Q: The target is a ribbon-helix-helix domain-containing protein from Azospirillum thermophilum: MARTSGGKEGPLLVCRNVKVSGRRTSLRMEPYIWESLKEICEREGMTLNEICTQIDQRKGEANLTASIRVFIVSYYRTAIGVRGFSENGPSSILRKAMDDAVPLDD

The starting antibody Fv, numbered sequentially along each chain, is: VH: QVQLVQSGAEVKKPGSSVKVSCKASGGNSNVLEISWVRQAPGQGLEWMGGIGDKHGKANYAQKFQGRVTITADESTSTAYMELSSLRSEDTAVYYCARGFLGTYFFHFWGQGTLVTVSS VL: DIVMTQSPDSLAVSLGERATINCKSSQSLKKKGIKNPYLAWYQQKPGQPPKLLIYWAPSQGSGVPDRFSGSGSGTDFTLTISSLQAEDVAVYYCQQAYKTPVTFGQGTKVEIK

Computed backbone of the complex, before any changes:
């Protein structure tokens, strides 16, 4: 099977060191998750450590990386709620989201 | 990065009012999380009030209730603090400061505005 | 109102030595469902605004050197400077962020012995 979805350039996890709630920790997340966090940090004027620390305060017993992913989804859903879906049609959104999250080999 | 830039120093007479501005820029310019903290010469830090709840309502320290008004103009990304019936003991540096997510952890501070109240 | 009490009022420490500042709140700063207490520490140098050093009791602020650490729970909190540097000469304030009115400790002046 020469070519399958998710080949060697598939969802690679990027490991980054962060300080969260006074502790050094390593987080392994997809580049797209890191890019999303960076965008949110820039928009909100917060550092990566600050956003992760805020999430850590509230997550309870949930896994931190899982909580971060849910936070990112919630952030962008809230942003869409302010503007709605009038800017893009549903079919263009689905295709772009699929291509960005699960890219096909060319 | 977020920056808070305050209006310049003022000299005021007793009984008058002062209105200090605090302009937020860089990144999220939200002014609905701004507090005001003052510091008299050689003294500690004293929180006067701020906008920090989810409804944008200002809260005031009891000591300043009735004399201070804190407002925000989202369209210009500027917060204001007005202190009336000034006395000599109101001579202080007035800071604006910003918290995140309704918390009062002040990650960003303005440069301070010296208000001198003298005859 | 929550009263924040610092000790000592001033502290002289030799370069490279440990400096320790204590802060006591008149009531618990811990809320149900939140991991850490609502306690911050600020550094203030002459002619400058305060700078956030520590928040959520042990969390370091942006750009804060590792020699600064916070600890404590409930009502008793400590700021530690593990190896005092010349640039650490300042006044240090603790602050509760638990409820309004927000209150600060009276400050601790740290000097080089």
């Amino acid at each position: 099977m020469a070519r399958t979805s998710g080949g060697k350039e598939g969802p690679l996890l990027v490991c980054r060191n962060v300080k969260v709630s006074g502790r050094r920790t390593s987080l392994r997340m997809e580049p797209y998750i890191w890019e999303s966090l960076k965008e949110i940090c820039e928009r909100e004027g917060m550092t990566l450590n600050e956003i992760c620390t805020q999430i850590d305060q509230r997550k309870g017993e949930a896994n931190l990386t899982a909580s971060i992913r849910v936070f990112i989804v919630s952030y962008y859903r809230t942003a869409i709620g302010v503007r709605g879906f009038s800017e893009n049609g549903p079919s263009s959104i689905l295709r772009k989201a699929m291509d960005d999250a699960v890219p096909l080999d060319d | 990065q977020v920056q808070l830039v305050q209006s310049g120093a003022e000299v005021k007479k007793p009984g008058s009012s002062v209105k200090v501005s605090c302009k937020a820029s860089g990144g999220n310019s939200n002014v609905l999380e701004i507090s005001w903290v003052r510091q008299a010469p050689g003294q500690g830090l004293e929180w006067m009030g701020g906008i920090g709840d989810k409804h944008g309502k200002a809260n005031y320290a009891q000591k300043f209730q009735g004399r201070v008004t804190i407002t925000a103009d989202e369209s210009t990304s500027t917060a204001y603090m007005e202190l009336s019936s000034l006395r000599s003991e109101d001579t202080a540096v007035y800071y604006c400061a910003r918290g995140f997510l309704g918390t009062y952890f002040f990650h960003f501070w303005g440069q301070g505005t010296l208000v001198t109240v003298s005859s | 109102d929550i009263v924040m009490t610092q000790s000592p009022d001033s502290l002289a420490v030799s370069l490279g030595e440990r400096a320790t500042i204590n802060c006591k709140s008149s009531q618990s700063l811990k809320k149900k469902g939140i991991k850490n207490p609502y306690l911050a520490w600020y550094q203030q140098k002459p002619g400058q605004p305060p700078k956030l050093l520590i928040y959520w009791a042990p969390s370091q602020g942006s750009g804060v050197p590792d020699r600064f650490s916070g600890s404590g729970s409930g009502t008793d909190f400590t700021l530690t400077i593990s190896s005092l540097q010349a640039e650490d000469v300042a006044v240090y304030y603790c602050q509760q962020a638990y409820k309004t009115p927000v209150t600060f400790g009276q400050g601790t002046k740290v000097e080089i012995k």

A: Every structure and binding change here comes from a computer model's assessment of predicted interfaces, not from measurement.

Q: What does VL P58S do? This CDR-L2 proline only grazes S21 and G22 in a target loop.

A: Predicted binding is about the same, so the starting design stays. Serine makes the same faint contact, and is probably too short to gain anything from that loop.

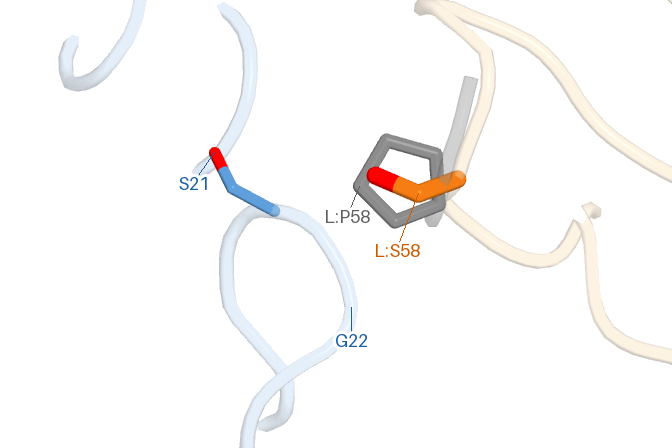
VL P58S is shown near target S21 and G22, with the old side chain in gray, the new one in orange and target residues in blue. Here and below, any dashes link polar atoms that lie close in one sampled model; the text counts only contacts that most of the models share.

Q: And VL K35W, in CDR-L1? The lysine forms a salt bridge with target D56, rests against target D56 and Q57, and shares a backbone hydrogen bond with the latter. It also lies near the like-charged target R23.

A: Predicted binding is much weaker, and the swap is dropped. The model cannot place this variant on the target with confidence. Tryptophan is bulky and cannot form a salt bridge, which likely outweighs any relief from repulsion by target R23.

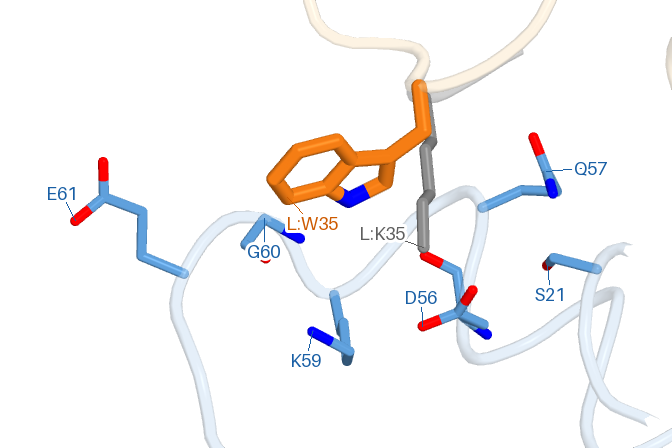
VL K35W is shown near target D56 and Q57, with the variant laid onto the earlier design's pose.

Q: What about VH F108V? This CDR-H3 phenylalanine just brushes target G45.

A: It is expected to reduce affinity and is not kept. Valine has no stable target contact, and neighboring VH H107 loses its hydrogen bond and packing with target E50. VH F100 now meets target E50, and VL W56 gains packing and a hydrogen bond with target Q54, but these do not compensate. The phenylalanine may support the shape of CDR-H3.

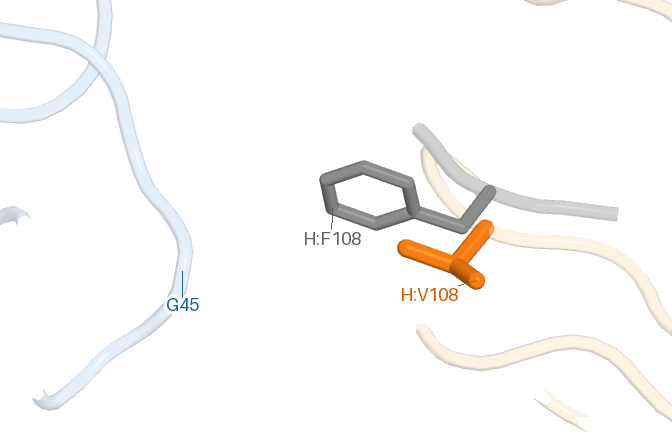
VH F108V is shown beside target G45.

Q: How does VL P58Q fare, at the proline that skims target S21 and G22?

A: Predicted binding is stronger, making this the best design so far. Glutamine hydrogen-bonds to the backbone of target S21. Since serine made little difference here, the gain probably comes from a polar side chain long enough to reach the loop, more than from removing proline.

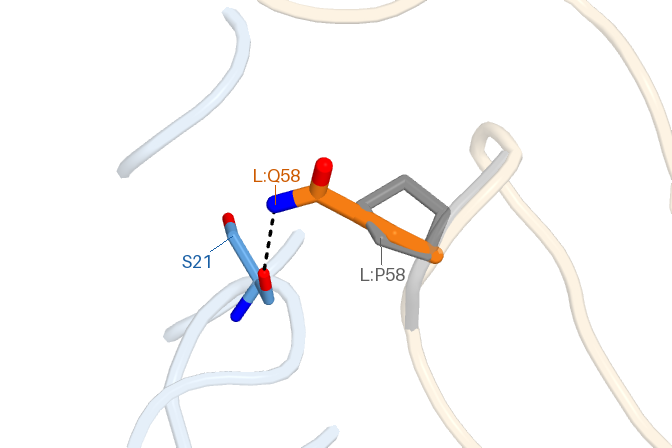
VL P58Q is shown beside target S21, with the old binder laid onto the new pose.

Q: What happens with VH H55R and VL W56Y together? The CDR-H2 histidine has no lasting target contact, while the CDR-L2 tryptophan lies against Q57 on a target helix.

A: The pair is expected to enhance affinity, and both swaps carry forward. VH R55 makes no steady contact either. VL Y56 keeps the packing against target Q57 and adds a hydrogen bond to target Q54. A ring tipped with a hydroxyl plausibly suits these two glutamines, though this variant cannot separate the two swaps.

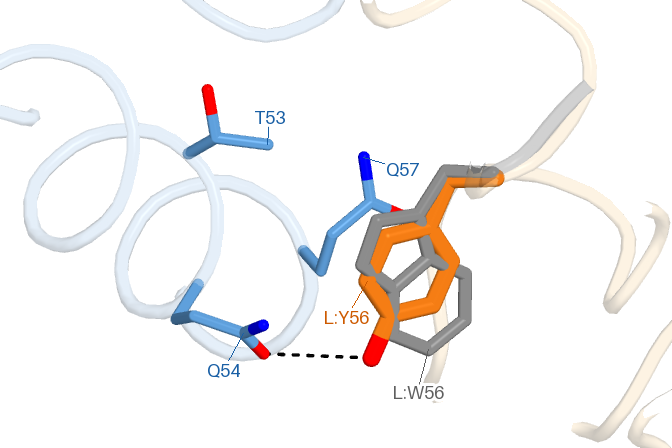
VL W56Y is shown with target T53, Q54 and Q57.

Q: Consider VH N30S, K57T and G99S with VL G33N. The VH residues, in CDR-H1, H2 and H3 respectively, have no stable target contacts, and the CDR-L1 glycine lightly touches target Q57 and R58.

A: This variant scores above the best design so far and replaces it, with all four swaps. The swapped positions touch the target no more than before. Elsewhere, VH H107 makes a hydrogen bond to target E50 that the preceding design lacked, and VL Y56 settles against target Q54. The loops may be positioned better, but no single swap can be credited.

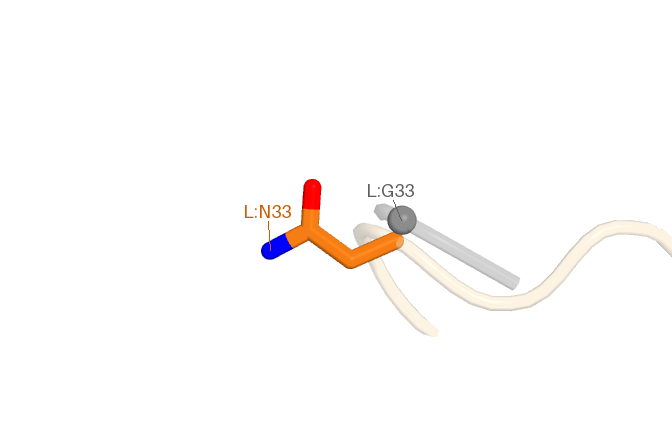
VL G33N is shown, with no target residue close enough to be drawn.

Q: What of VH T103S with VL Y56W? The CDR-H3 threonine grazes target Q54. The tyrosine hydrogen-bonds to that residue and lies against both it and target Q57.

A: Together they are expected to hurt, and neither is kept. VH S103 still grazes target Q54, while VL W56 retains only the packing with target Q57. Losing the tyrosine's hold on target Q54 is the likelier cause, although the serine could contribute.

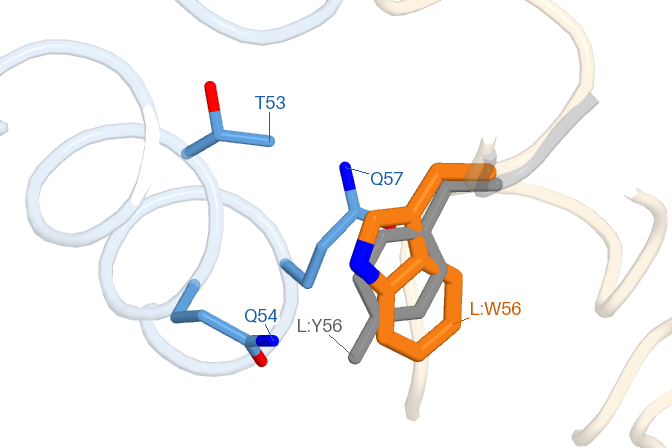
VL Y56W is shown with target T53, Q54 and Q57.

Q: And VH L101Q alone? This CDR-H3 leucine sits against target Q54.

A: Predicted binding is weaker, so leucine stays. Glutamine finds no steady contact, and VL Y56 also stops packing against target Q54. Even a polar target residue has a carbon stretch that a nonpolar side chain can cover, and leucine may do that while steadying target Q54 for the tyrosine.

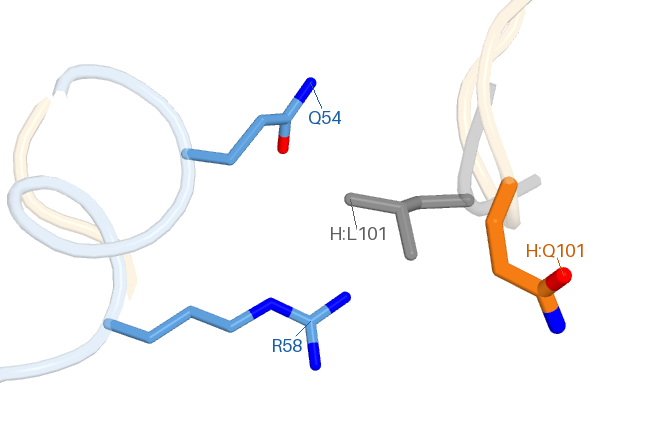
VH L101Q is shown near target Q54 and R58.

Q: How about VL Y56V, at the tyrosine that spans target Q54 and Q57?

A: It scores far below the best design so far and is discarded. Valine still touches target Q57 but loses both contacts with target Q54, and VL N36 no longer packs against target Q57. New packing by VL I34, Y55 and Q58, against target Q57, E50 and S21 respectively, does not make up for it. Valine seems too short to bridge the glutamines, and it has no hydroxyl.

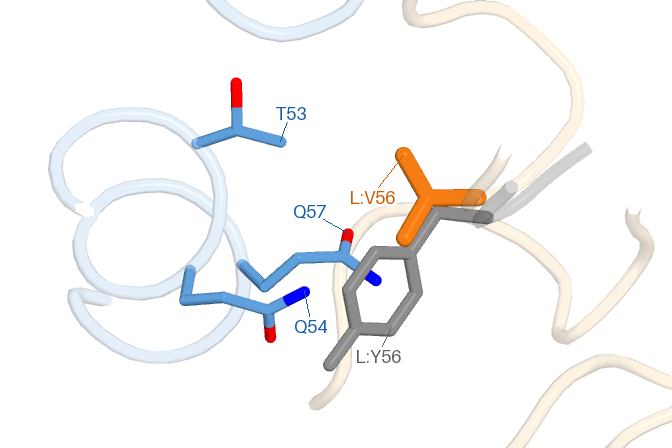
VL Y56V is shown with target T53, Q54 and Q57.

Q: Suppose VL N33G is paired with VL Y56W. The asparagine brushes target Q57 and R58, and the tyrosine engages target Q54 and Q57.

A: The pair is expected to reduce affinity, so the best design so far stands. Glycine makes the same faint contacts, and tryptophan again holds target Q57 without target Q54. Two variants restoring tryptophan have now lost ground, which points toward tyrosine, though each carried a second swap.

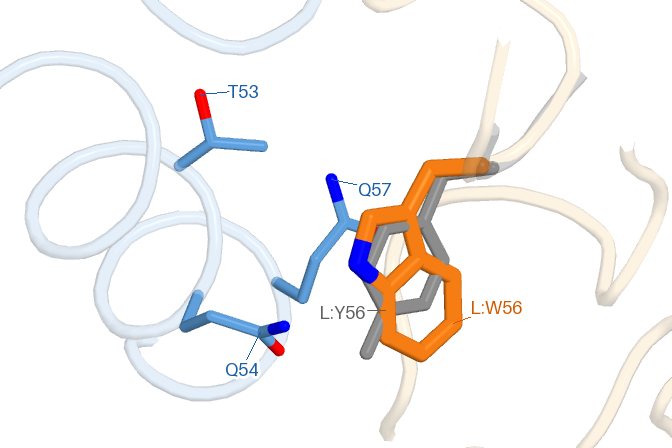
VL Y56W is shown alongside target T53, Q54 and Q57.

Q: What about VH L101R with VL Y56A? Both existing residues lie against target Q54, and the tyrosine also hydrogen-bonds to it and touches target Q57.

A: Predicted binding is far weaker, and both are rejected. No reliable bound arrangement emerges, so there are no new contacts to read. Alanine removes the ring and hydroxyl, while arginine puts a charge where leucine was. Stripping target Q54 of both partners is a plausible cause, but each swap's share is unknown.

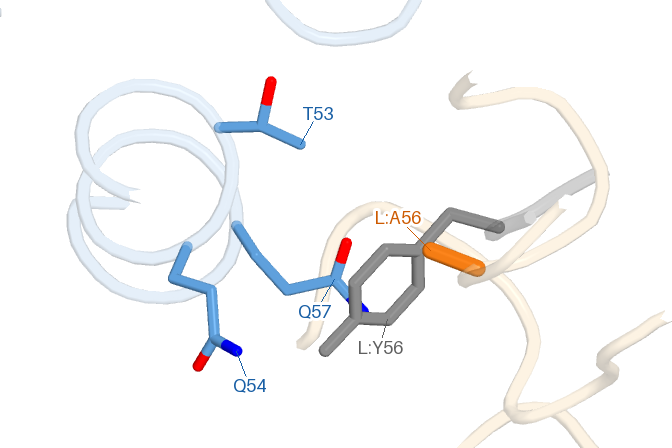
VL Y56A is shown with target T53, Q54 and Q57.

Q: What does VH F100M do? This CDR-H3 phenylalanine covers G45 and M46 in a target loop.

A: It is expected to hurt a great deal, so phenylalanine remains. Methionine leaves that loop and lies against target E50, while VH H107 loses its hydrogen bond and packing there. A flat ring probably fits over the exposed backbone at target G45, whereas a flexible chain can stray into the histidine's space.

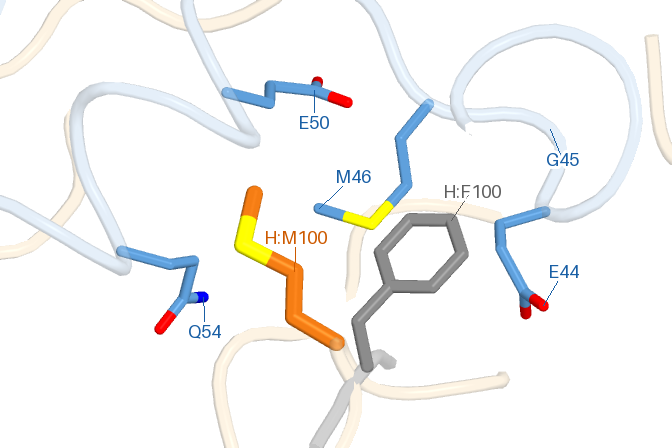
VH F100M is shown near target G45, M46 and E50.

Q: And VL N33Y with VL S59D? The asparagine has only slight contact with target Q57 and R58, and the CDR-L2 serine rests against target S21.

A: This variant scores far below the best design so far and is set aside. VL Y33 remains peripheral. VL D59 hydrogen-bonds to the backbone of target S21 and G22 and lies against target S21 and T53. Those added contacts do not explain the loss. Burying a charge may be costly, but either swap could be responsible.

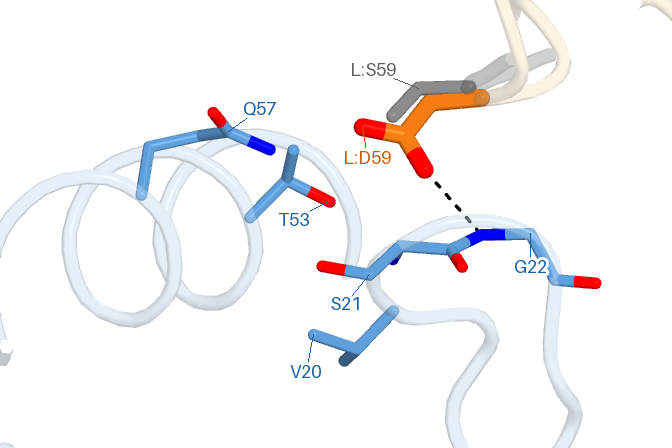
VL S59D is shown with target S21, G22 and T53.

Q: Take VH N28W and T103L with VL S59I and Q60R. In CDR-H1, VH N28 now only skims target R43 and E44, and VH T103 grazes target Q54. VL S59 rests against target S21, and VL Q60 brushes target K19 and G22.

A: Predicted binding is much weaker, and none is kept. VH W28 meets target G45, VH L103 grazes target Q54 and R58, and VL I59 still touches target S21. VL R60 brings a positive charge close to target K19.

Elsewhere, VH V2 gains target G45, and VL Y55 shifts from target T53 to pack and hydrogen-bond with target E50. VH H107 loses its hydrogen bond to target E50, and VL Y56 its packing with target Q54. Repulsion and added bulk may both matter, but the four swaps cannot be disentangled.

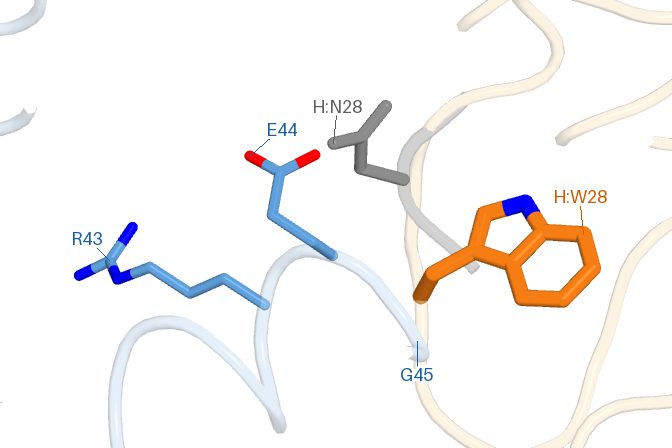
VH N28W is shown near target R43, E44 and G45.

Q: How do VH F100Y and VL S59N fare? The phenylalanine covers target G45 and M46, and the serine touches target S21.

A: They are expected to reduce affinity sharply and are not adopted. VH Y100 keeps target M46 but trades packing against target G45 for a hydrogen bond to its backbone. VL N59 hydrogen-bonds to target T53 and the backbone of target S21 and G22, and packs against target S21 and T53. The contacts give no clear reason for the loss. Perhaps the new polar groups give up more in bonds to water than they gain.

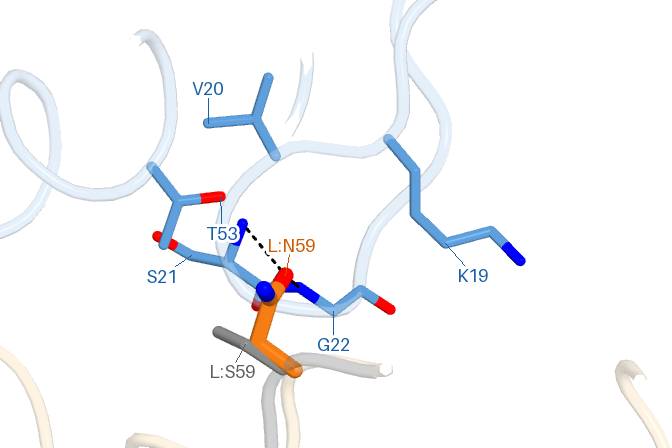
VL S59N is shown with target S21, G22 and T53.

Q: Which design is best overall?

A: The one carrying VH N30S, H55R, K57T and G99S with VL G33N, W56Y and P58Q. Its predicted binding is far stronger than the starting design's, and its interface is modelled with confidence. Its sequence is: VH: QVQLVQSGAEVKKPGSSVKVSCKASGGNSSVLEISWVRQAPGQGLEWMGGIGDKRGTANYAQKFQGRVTITADESTSTAYMELSSLRSEDTAVYYCARSFLGTYFFHFWGQGTLVTVSS VL: DIVMTQSPDSLAVSLGERATINCKSSQSLKKKNIKNPYLAWYQQKPGQPPKLLIYYAQSQGSGVPDRFSGSGSGTDFTLTISSLQAEDVAVYYCQQAYKTPVTFGQGTKVEIK

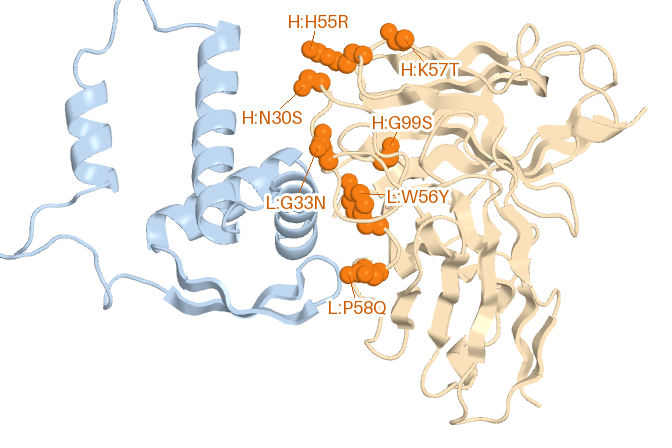
The whole final complex is shown with the target in pale blue, the binder in pale orange and the side chains that differ from the start as orange spheres.

Q: What does this target want from a binder?

A: Along the target helix from E50 to Q57, the predictions favor packing combined with well-placed polar groups. VH H107 hydrogen-bonds to target E50, VL Y55 rests against target T53, and nonpolar VH L101 covers target Q54. Tyrosine at VL 56 spans target Q54 and Q57, VL N36 hydrogen-bonds to target Q57, and positive VL K35 pairs with target D56.

On the target's loops, they favor phenylalanine at VH 100 over target G45 and M46, and a long polar glutamine at VL 58 reaching the backbone of target S21. Negative VL D66, in the framework, forms salt bridges with target K19 and R24.

They disfavor tryptophan at VL 35, a small residue at VL 56, glutamine at VH 101, methionine at VH 100 and valine at VH 108. Enlarging VL S59 or placing a positive charge near target K19 also looks unfavorable, though those swaps came only in combinations. Extra hydrogen bonds alone do not guarantee stronger predicted binding.